# Designing an antibody Fv against Leptospirillum endoribonuclease L-PSP

The target, endoribonuclease L-PSP (residues unprefixed): MNSDHQGAGFPKPVGPYSIFREAEGWIFLSGQIGLDPSTGKIVEGGVEAETRRILSNMEGIFLQAGIGWENCLKMTIYLVDMQDFEKVNEVYGRTLREPFPARSTVGVSALPKGARIEMEAIARKPAP

The starting Fv (heavy chain H: and light chain L:, each numbered sequentially): VH: QVQLVQSGAEVKKPGASVKVSCKAFGYTFDSYHSHWVRQAPGQGLEWVGWINFDIDVARYAQKFQGRVTMTRDTSISTAYMELSRLRSDDTAVYYCARVSPYYSSQPLEYWGQGTMVTVSS VL: DIQMTQSPSSVSASVGDRVTIACQASQSVSYYLNWYQQRPGKAPQLLIYKASKRPSGVPSRFSGSGSGTDFTLTINSLQPEDFATYYCQQDYFSERTFGGGTKLEIK

Computed backbone of the complex, before any changes:
């Protein structure tokens, strides 16, 4: 199950964490920031570009985990600047569709590597 | 008024590749999912895959995995589908379709006119 | 993986009749079921979305119902222009699938 096209990859872990963990059908994704998988650096273009990159990275992770957006039950969004909420929401809404995951969006003082946005997700595989 | 205009009919030999284009006119590009659906002569509709223009990712039906590539050029509002290692059973009309921006469940509201691809020796 | 089964594969009916077409999913798709109409030689057109909702411009004689695995398209008071093939399609899962189609023929 390999989607080999532009933007299909995702960053490898650079520290003591897994990209995702699975137990009893539950899948927990590590927080994603807008890292270009090929360079390991935050993409240029501001919060909108970072949001697009995160969603692309998450699509790749979902594909590797054998799930899709329909299995995503909870999304948490961390923002350094809440004034970016509307921009993030526009990109997010164009990418996802019903049924939408439950969502929290919260402000934080800082994110790794100077990222403007981070997303994490909880998903559930359908029962066999 | 939204209009999807596809490239013209193609005749190919087995083993070749075909690349079909689909250019969107009229409506804004807030509808970022472009789908491809094919229909063999006298047969039903078969979903091939989709591409999201904004984040540039695609998903393909399992039977096409490894033979299909979907791409886009946002500067000219055009989606592409390339199918390689063609076989005679790939003969079909290939449709592009875009989701409606008005319905968050994303049904396929806008359809191109179809492109006939004929694979024969 | 998910299979969509339509029945009947064809039906003959007269103008004014009520026609019912069934679609069954191999797994629950909740309400994420669409219906398309395809007239001969034309591209498909969206007829019903989200099981029962009618897009603007679709005549009220078309109605959809159902949820989960069992869905129905009903055409009340069949008109000559309704001669077409009808497809159901689930869009709950990332990999979309269509039913095999139901050809409606006018007697």
């Amino acid at each position: 199950m390999n989607s080999d096209h532009q933007g299909a990859g995702f960053p490898k872990p650079v520290g003591p964490y897994s990209i995702f963990r699975e137990a009893e059908g539950w899948i927990f994704l590590s927080g994603q920031i807008g890292l270009d998988p090929s360079t390991g650096k935050i993409v240029e273009g501001g919060v909108e570009a970072e949001t697009r990159r995160i969603l692309s990275n998450m699509e790749g992770i979902f594909l590797q985990a054998g799930i899709g957006w329909e299995n995503c039950l909870k999304m948490t969004i961390y923002l350094v600047d809440m004034q970016d909420f509307e921009k993030v929401n526009e990109v997010y809404g164009r990418t996802l569709r019903e049924p939408f995951p439950a969502r929290s969006t919260v402000g934080v003082s800082a994110l790794p590597k100077g990222a403007r946005i981070e997303m994490e997700a909880i998903a559930r595989k359908p029962a066999p | 008024q939204v209009q999807l205009v596809q490239s013209g009919a193609e005749v190919k030999k087995p083993g070749a590749s075909v690349k079909v284009s689909c250019k969107a006119f009229g409506y804004t590009f807030d509808s970022y999912h472009s789908h491809w659906v094919r229909q063999a002569p006298g047969q039903g509709l078969e979903w091939v895959g989709w591409i999201n223009f904004d984040i540039d990712v695609a998903r393909y039906a399992q039977k096409f995995q490894g033979r299909v590539t979907m791409t886009r050029d946002t500067s000219i509002s055009t989606a592409y589908m390339e199918l390689s290692r063609l076989r005679s059973d790939d003969t079909a009309v290939y449709y592009c379709a875009r989701v409606s921006p008005y319905y968050s469940s994303q049904p396929l509201e806008y359809w191109g006119q179809g492109t006939m691809v004929t694979v024969s020796s | 993986d998910i299979q969509m089964t339509q029945s009947p594969s064809s039906v003959s009916a007269s103008v004014g009749d009520r026609v019912t077409i069934a679609c069954q999913a191999s797994q629950s798709v909740s309400y994420y079921l669409n219906w398309y109409q395809q007239r001969p030689g034309k591209a498909p057109q969206l007829l019903i979305y989200k099981a029962s909702k009618r897009p603007s411009g679709v005549p009220s004689r078309f109605s959809g119902s159902g949820s989960g695995t069992d869905f129905t398209l009903t055409i009340n008071s069949l008109q000559p222009e309704d001669f077409a093939t009808y497809y159901c399609q689930q869009d709950y899962f990332s990999e979309r699938t269509f039913g095999g189609g139901t050809k409606l023929e006018i007697k």

All structures and outcomes were computed, not measured by experiment.

## 1. H:Ala58→Phe/L:Tyr92→Val

H:Ala58→Phe/L:Tyr92→Val was predicted to make the binder far less sticky than the starting design, which remained the reference (the best design so far). H:Ala58 had grazed target His5, while L:Tyr92 had rested against Pro99 and made a backbone hydrogen bond to Arg97. The mutant had no reliable pose. Added bulk or the lost aromatic ring may have been responsible.

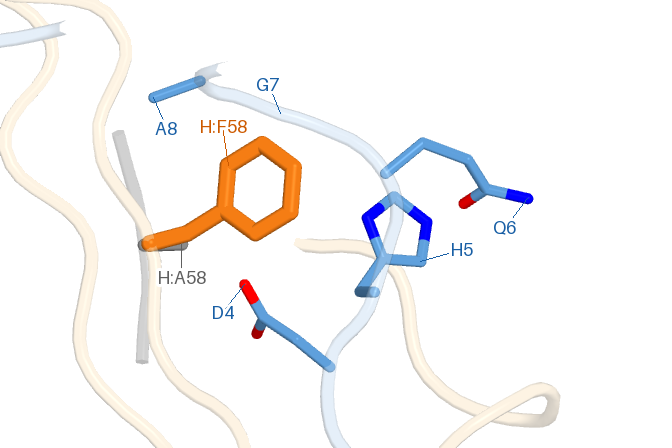
H:Ala58→Phe near target His5, with the old side chain gray, the new one orange and target residues blue. These views use one predicted model apiece and draw its polar contacts as dashes; the text counts only contacts that most of the models share.

## 2. H:Asp30→Thr/H:Ser104→Gly

When H:Asp30→Thr/H:Ser104→Gly was introduced into the reference, predicted binding was greatly weakened. H:Asp30 had lacked a steady target contact, whereas H:Ser104 had hydrogen-bonded to Glu98 through both backbone and side chain and touched Phe100. The mutant could not be placed confidently, and neither substitution could be blamed alone.

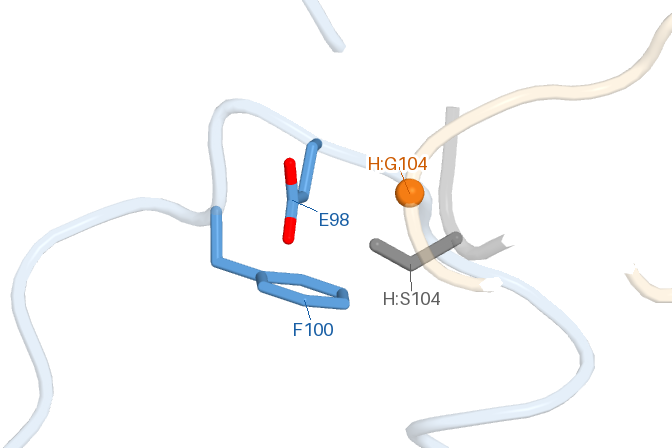
H:Ser104→Gly beside target Glu98 and Phe100.

## 3. H:Ile55→Trp/L:Ser94→Lys

The computed effect of H:Ile55→Trp/L:Ser94→Lys on binding was strongly negative. H:Ile55 had nestled among the target's helical residues Arg52, Leu55, Ser56 and Thr95, and the L:Ser94 backbone had hydrogen-bonded to Glu70. No dependable pose emerged, perhaps because the larger side chains did not fit.

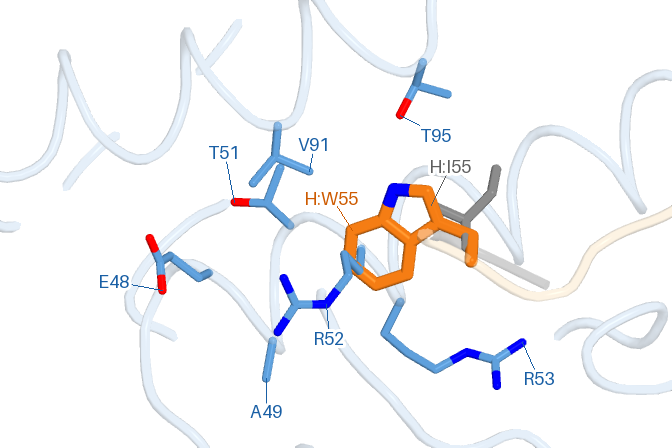
H:Ile55→Trp, overlaid on the reference pose, near target Arg52 and Thr95.

## 4. H:Tyr32→Asn/L:Tyr32→Arg

H:Tyr32→Asn/L:Tyr32→Arg rendered the modelled binder much less sticky, with no convincing pose. H:Tyr32 had leaned on target Arg94, while L:Tyr32 had hydrogen-bonded to Glu98 and touched Pro99. Arginine could in principle pair with Glu98, but neighbouring Arg97 may have made a positive charge unwelcome.

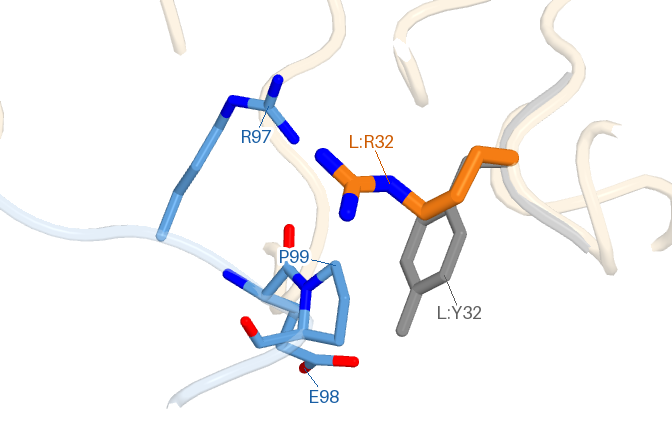
L:Tyr32→Arg, overlaid on the reference pose, near target Arg97, Glu98 and Pro99.

## 5. H:Tyr32→Phe/H:Val57→Gln

When the reference received H:Tyr32→Phe/H:Val57→Gln, predicted binding fell sharply and the pose became uncertain. Phenylalanine retained the ring that had met target Arg94, while glutamine replaced a compact hydrophobic group lying against Ser56 and Glu59. The longer polar chain was a plausible cause, although the lost hydroxyl could also have mattered.

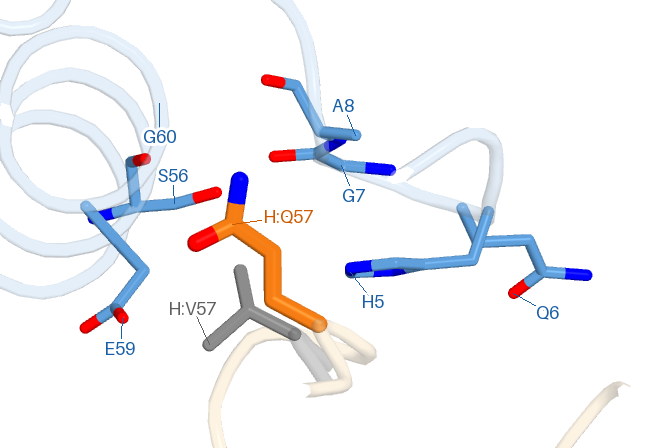
H:Val57→Gln, overlaid on the reference pose, near target Ser56, Glu59 and Gly60.

## 6. H:Ser104→Gly/L:Tyr32→Gln

The predicted effect of H:Ser104→Gly/L:Tyr32→Gln on binding was strongly positive, and this mutant became the reference. H:Gly104 gave up serine's side-chain contacts, kept the backbone-to-backbone hydrogen bond with target Glu98 and added another with Gly93. L:Gln32 lost tyrosine's contact with Pro99 but hydrogen-bonded to the Glu98 backbone.

The pose shifted: H:His33 and H:Trp50 engaged Glu59, while packing was lost between H:Tyr32 and Arg94, and from H:Asp54 and H:Ile55 to Arg52. Glycine's flexibility may have let the loop follow the target backbone. Yet the same substitution had fared badly in mutant 2, so its value apparently depended on the accompanying change.

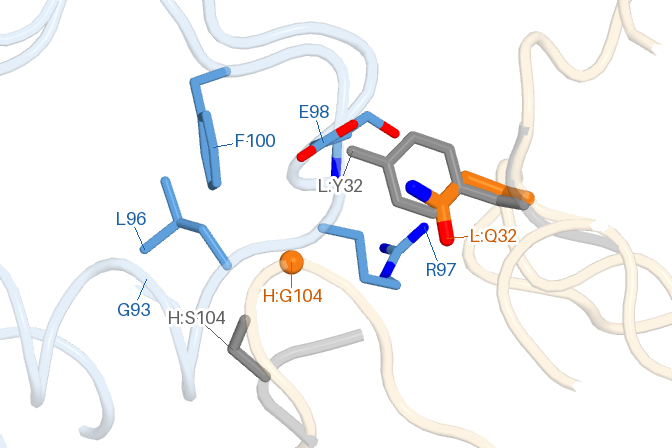
H:Ser104→Gly/L:Tyr32→Gln near target Gly93 and Glu98, with the old binder overlaid on the new pose.

## 7. H:Tyr103→Arg/L:Arg96→Pro

H:Tyr103→Arg/L:Arg96→Pro was predicted to leave the binder far less sticky than the new reference. H:Tyr103 had lain against target Gly93 and Phe100, and L:Arg96 had sat near the like-charged Arg97. Neither replacement held a steady contact, and the pose moved, separating H:His33 and H:Trp50 from Glu59. Any relief of charge repulsion was apparently outweighed.

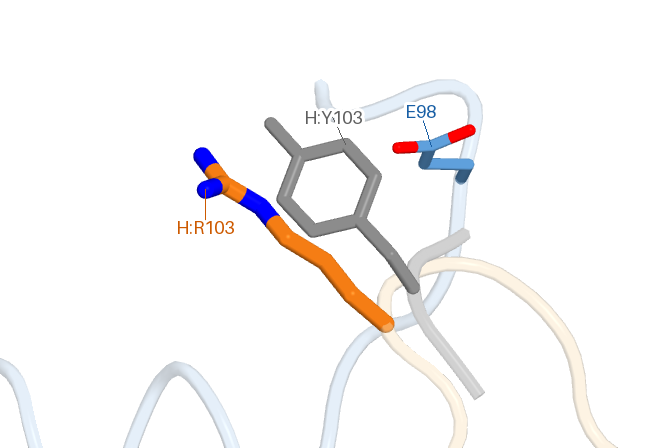
H:Tyr103→Arg and target Glu98, with the old binder overlaid on the new pose.

## 8. H:Tyr103→Leu/L:Phe93→Asn

When H:Tyr103→Leu/L:Phe93→Asn was introduced, modelled binding was weakened. H:Leu103 still reached target Gly93 but not Phe100, suggesting that an aliphatic chain only partly replaced the ring. L:Asn93 preserved the packing against Glu70. Elsewhere, H:Asn52 gained a hydrogen bond to Ser56, but L:Ser94 lost its bonds to Glu70 and L:Gln32 its bond to Glu98.

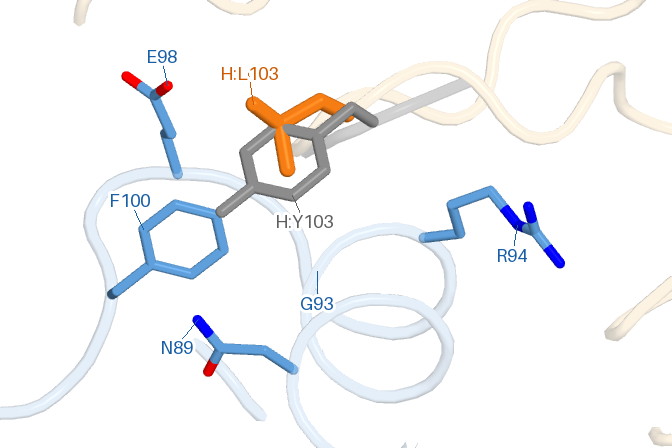
H:Tyr103→Leu beside target Gly93 and Phe100.

## 9. H:Tyr103→Asn/L:Lys50→Glu

The computed effect of H:Tyr103→Asn/L:Lys50→Glu on binding was severely negative, leaving no trustworthy pose. Asparagine removed the ring that had met target Gly93 and Phe100. L:Lys50 had formed a salt bridge with Glu98, so reversing its charge probably turned attraction into repulsion.

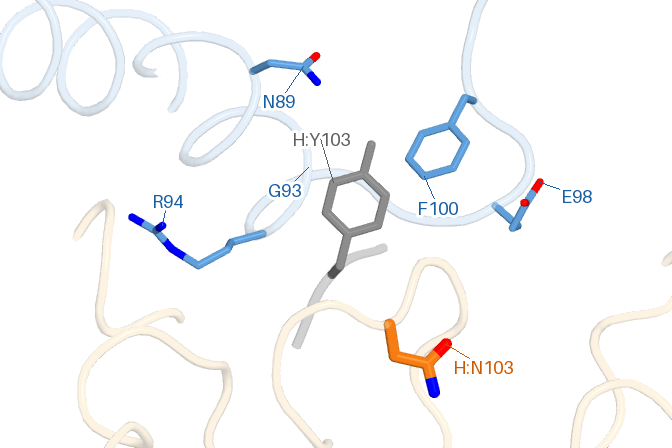
H:Tyr103→Asn near target Gly93, Glu98 and Phe100.

## 10. H:Tyr103→Pro/L:Ser94→Thr

H:Tyr103→Pro/L:Ser94→Thr made the binder much less sticky in the prediction, and its placement was unresolved. Proline removed the aromatic ring and may have constrained the backbone next to H:Gly104. Threonine kept a hydroxyl, but its methyl could have disturbed the hydrogen bonds L:Ser94 had made to target Glu70.

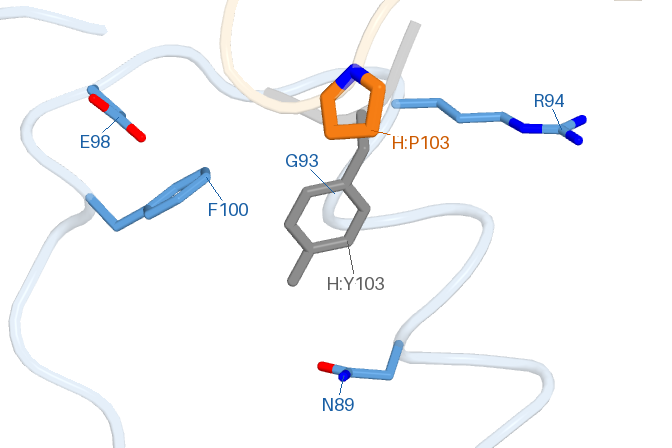
H:Tyr103→Pro near target Gly93 and Phe100.

## 11. H:Ser31→Asp/H:Tyr103→Pro

With H:Ser31→Asp/H:Tyr103→Pro in the reference, predicted binding was greatly weakened. H:Ser31 had hydrogen-bonded to target Arg52, which aspartate might have attracted, but no reliable pose formed. Proline was common to this mutant and the previous one, making it the likelier cause, though it was never tested alone.

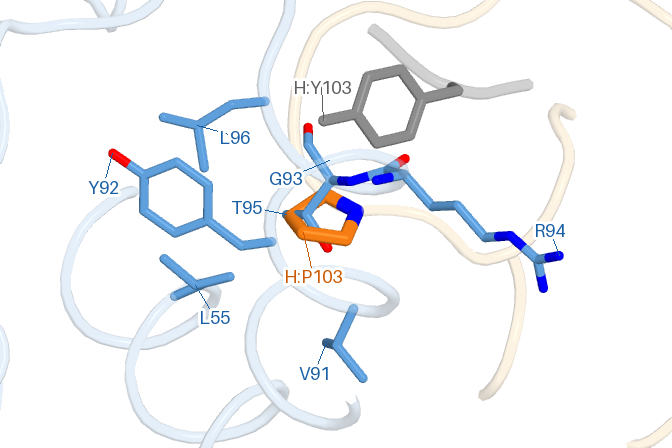
H:Tyr103→Pro, overlaid on the reference pose, near target Gly93, Arg94 and Thr95.

## 12. H:Asp56→Pro/L:Tyr92→Phe

The modelled effect of H:Asp56→Pro/L:Tyr92→Phe on binding was positive, and both substitutions joined the reference. L:Phe92 preserved the packing against target Glu70 and Pro99 and the backbone bond to Arg97, so the hydroxyl seemed dispensable. H:Asp56 had brushed Gly7, and proline only skimmed Gln6, Gly7 and Gly9.

The gains came nearby, perhaps through reshaping of the heavy-chain loop. H:Asn52 hydrogen-bonded to Ser56, H:Asp54 formed a salt bridge with Arg53 and H:Ile55 settled against that arginine, although H:Val57 lost contact with Leu63.

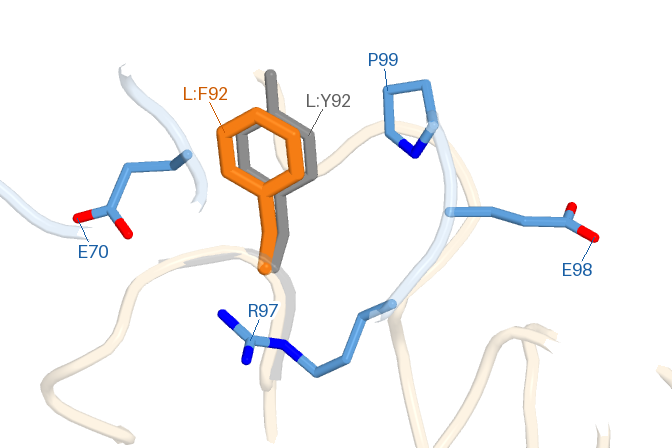
L:Tyr92→Phe beside target Glu70, Arg97 and Pro99.

## 13. H:Ser31→Tyr/H:Tyr102→Phe

H:Ser31→Tyr/H:Tyr102→Phe left predicted stickiness about the same and was not carried forward. H:Tyr31 lost serine's hydrogen bond to target Arg52 but still rested against it. H:Phe102, like the tyrosine before it, only grazed Gly93 and Arg94. Both positions appeared to tolerate these rings without benefit.

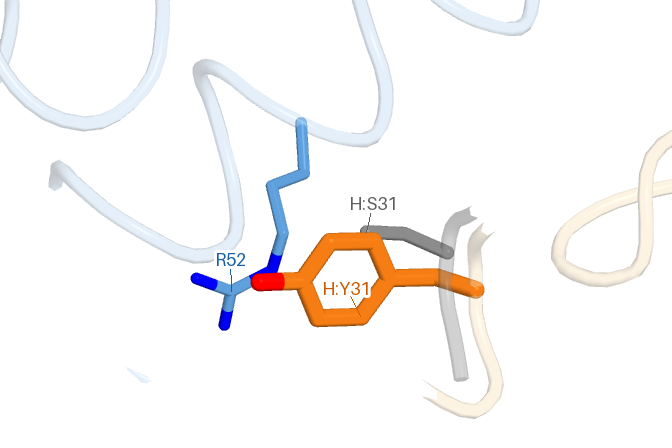
H:Ser31→Tyr beside target Arg52.

## 14. H:Arg59→Ile/L:Gln32→His

When H:Arg59→Ile/L:Gln32→His was introduced, computed binding dropped steeply, with no credible pose. H:Arg59 had lain against target Leu63 and hydrogen-bonded to the Ile67 backbone, a bond isoleucine's side chain cannot make. The more rigid histidine may also have missed glutamine's bond to the Glu98 backbone.

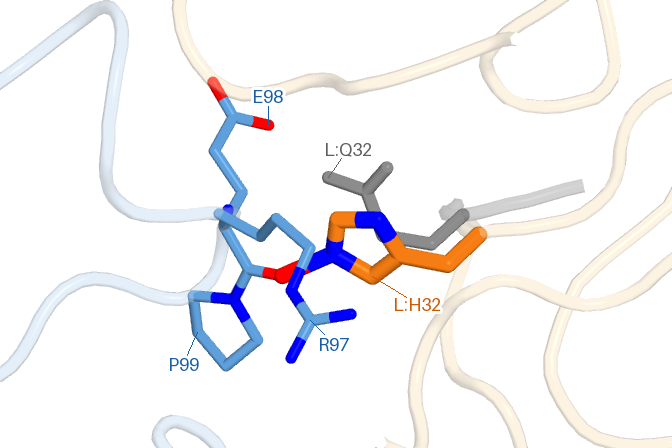
L:Gln32→His near target Arg97, Glu98 and Pro99.

## 15. H:Arg59→Tyr/L:Asp91→Tyr

The predicted effect of H:Arg59→Tyr/L:Asp91→Tyr on binding was strongly negative. The arginine that had reached target Ile67 was again removed. L:Asp91 had touched Arg97 and hydrogen-bonded to it through the backbone, and a bulky neutral ring may have suited that positive neighbour poorly. The pose was too uncertain to check either explanation.

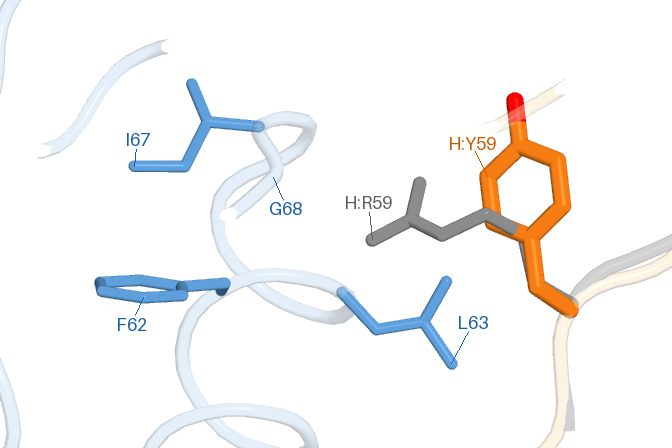
H:Arg59→Tyr, overlaid on the reference pose, near target Leu63 and Ile67.

## 16. H:Tyr103→Asn/H:Gly104→Asp

H:Tyr103→Asn/H:Gly104→Asp rendered the modelled binder far less sticky. H:Asn103 lost target Phe100 and only brushed Gly93 and Arg94. H:Asp104 touched Phe100 and kept the backbone bond with Gly93, but lost the one with Glu98 and placed a negative charge beside that glutamate. H:Trp50 also parted from Glu59, and H:Pro101 lost its backbone bond to Arg94. Repulsion and poorer packing probably both contributed.

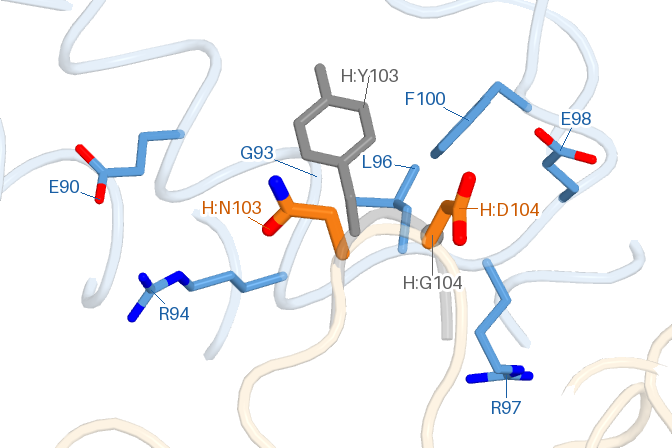
H:Tyr103→Asn/H:Gly104→Asp near target Gly93, Glu98 and Phe100.

## 17. H:Pro56→Gly/L:Ser30→Tyr

When H:Pro56→Gly/L:Ser30→Tyr was introduced, predicted binding improved, and the mutant became the reference. L:Ser30 had scarcely reached target Pro99, whereas tyrosine packed against it, as aromatic rings often do with proline. H:Gly56 gave up proline's faint contacts, and H:Tyr32 gained packing against Thr95. The new ring was a plausible source of the gain, although a freer heavy-chain loop could have contributed.

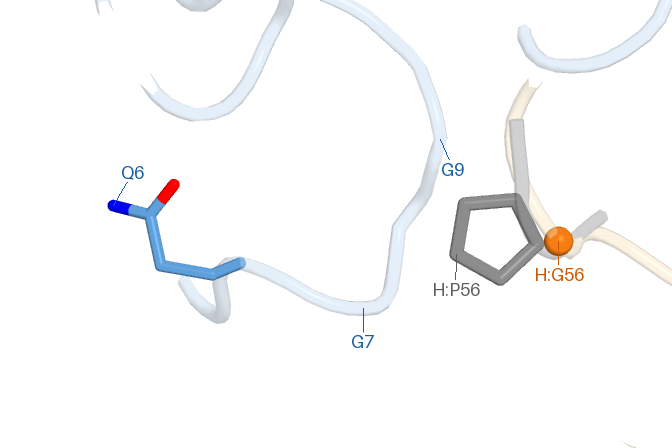
H:Pro56→Gly near target Gln6, Gly7 and Gly9.

## The final design and what the target favored

Mutant 17 was the best overall and was predicted to bind far better than the start. It carried H:Asp56→Gly/H:Ser104→Gly/L:Ser30→Tyr/L:Tyr32→Gln/L:Tyr92→Phe.

Its sequence: VH: QVQLVQSGAEVKKPGASVKVSCKAFGYTFDSYHSHWVRQAPGQGLEWVGWINFDIGVARYAQKFQGRVTMTRDTSISTAYMELSRLRSDDTAVYYCARVSPYYGSQPLEYWGQGTMVTVSS VL: DIQMTQSPSSVSASVGDRVTIACQASQSVYYQLNWYQQRPGKAPQLLIYKASKRPSGVPSRFSGSGSGTDFTLTINSLQPEDFATYYCQQDFFSERTFGGGTKLEIK

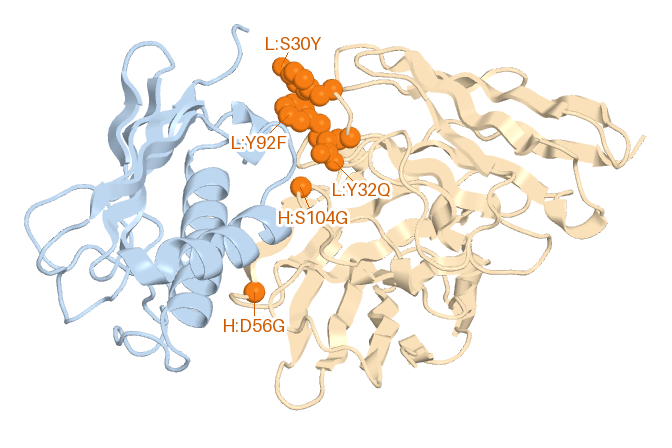
The final complex, with the target pale blue, the binder pale orange and side chains that differ from the start as orange spheres.

The predictions favored a binder that hydrogen-bonded to the target backbone between Gly93 and Glu98, using a flexible H:Gly104 and the amides of H:Gln106 and L:Gln32. Aromatic rings flanked these bonds: H:Tyr103 against Gly93 and Phe100, and L:Tyr30 and L:Phe92 against Pro99. Positive L:Lys50 paired with Glu98, compact L:Asp91 met Arg97, and small, polar L:Ser94 bonded to Glu70.

Along the target helix from Arg52 to Leu63, the favored design combined polar contacts from H:His33, H:Asn52 and H:Asp54 with hydrophobic packing from H:Trp50, H:Ile55 and H:Val57, while the long H:Arg59 reached the Ile67 backbone.

The predictions argued against replacing H:Tyr103 or H:Arg59, placing negative charge near Glu98, or enlarging H:Ile55, H:Val57, L:Asp91 or L:Ser94. Because substitutions always came in pairs, each of these single-position preferences remained an inference.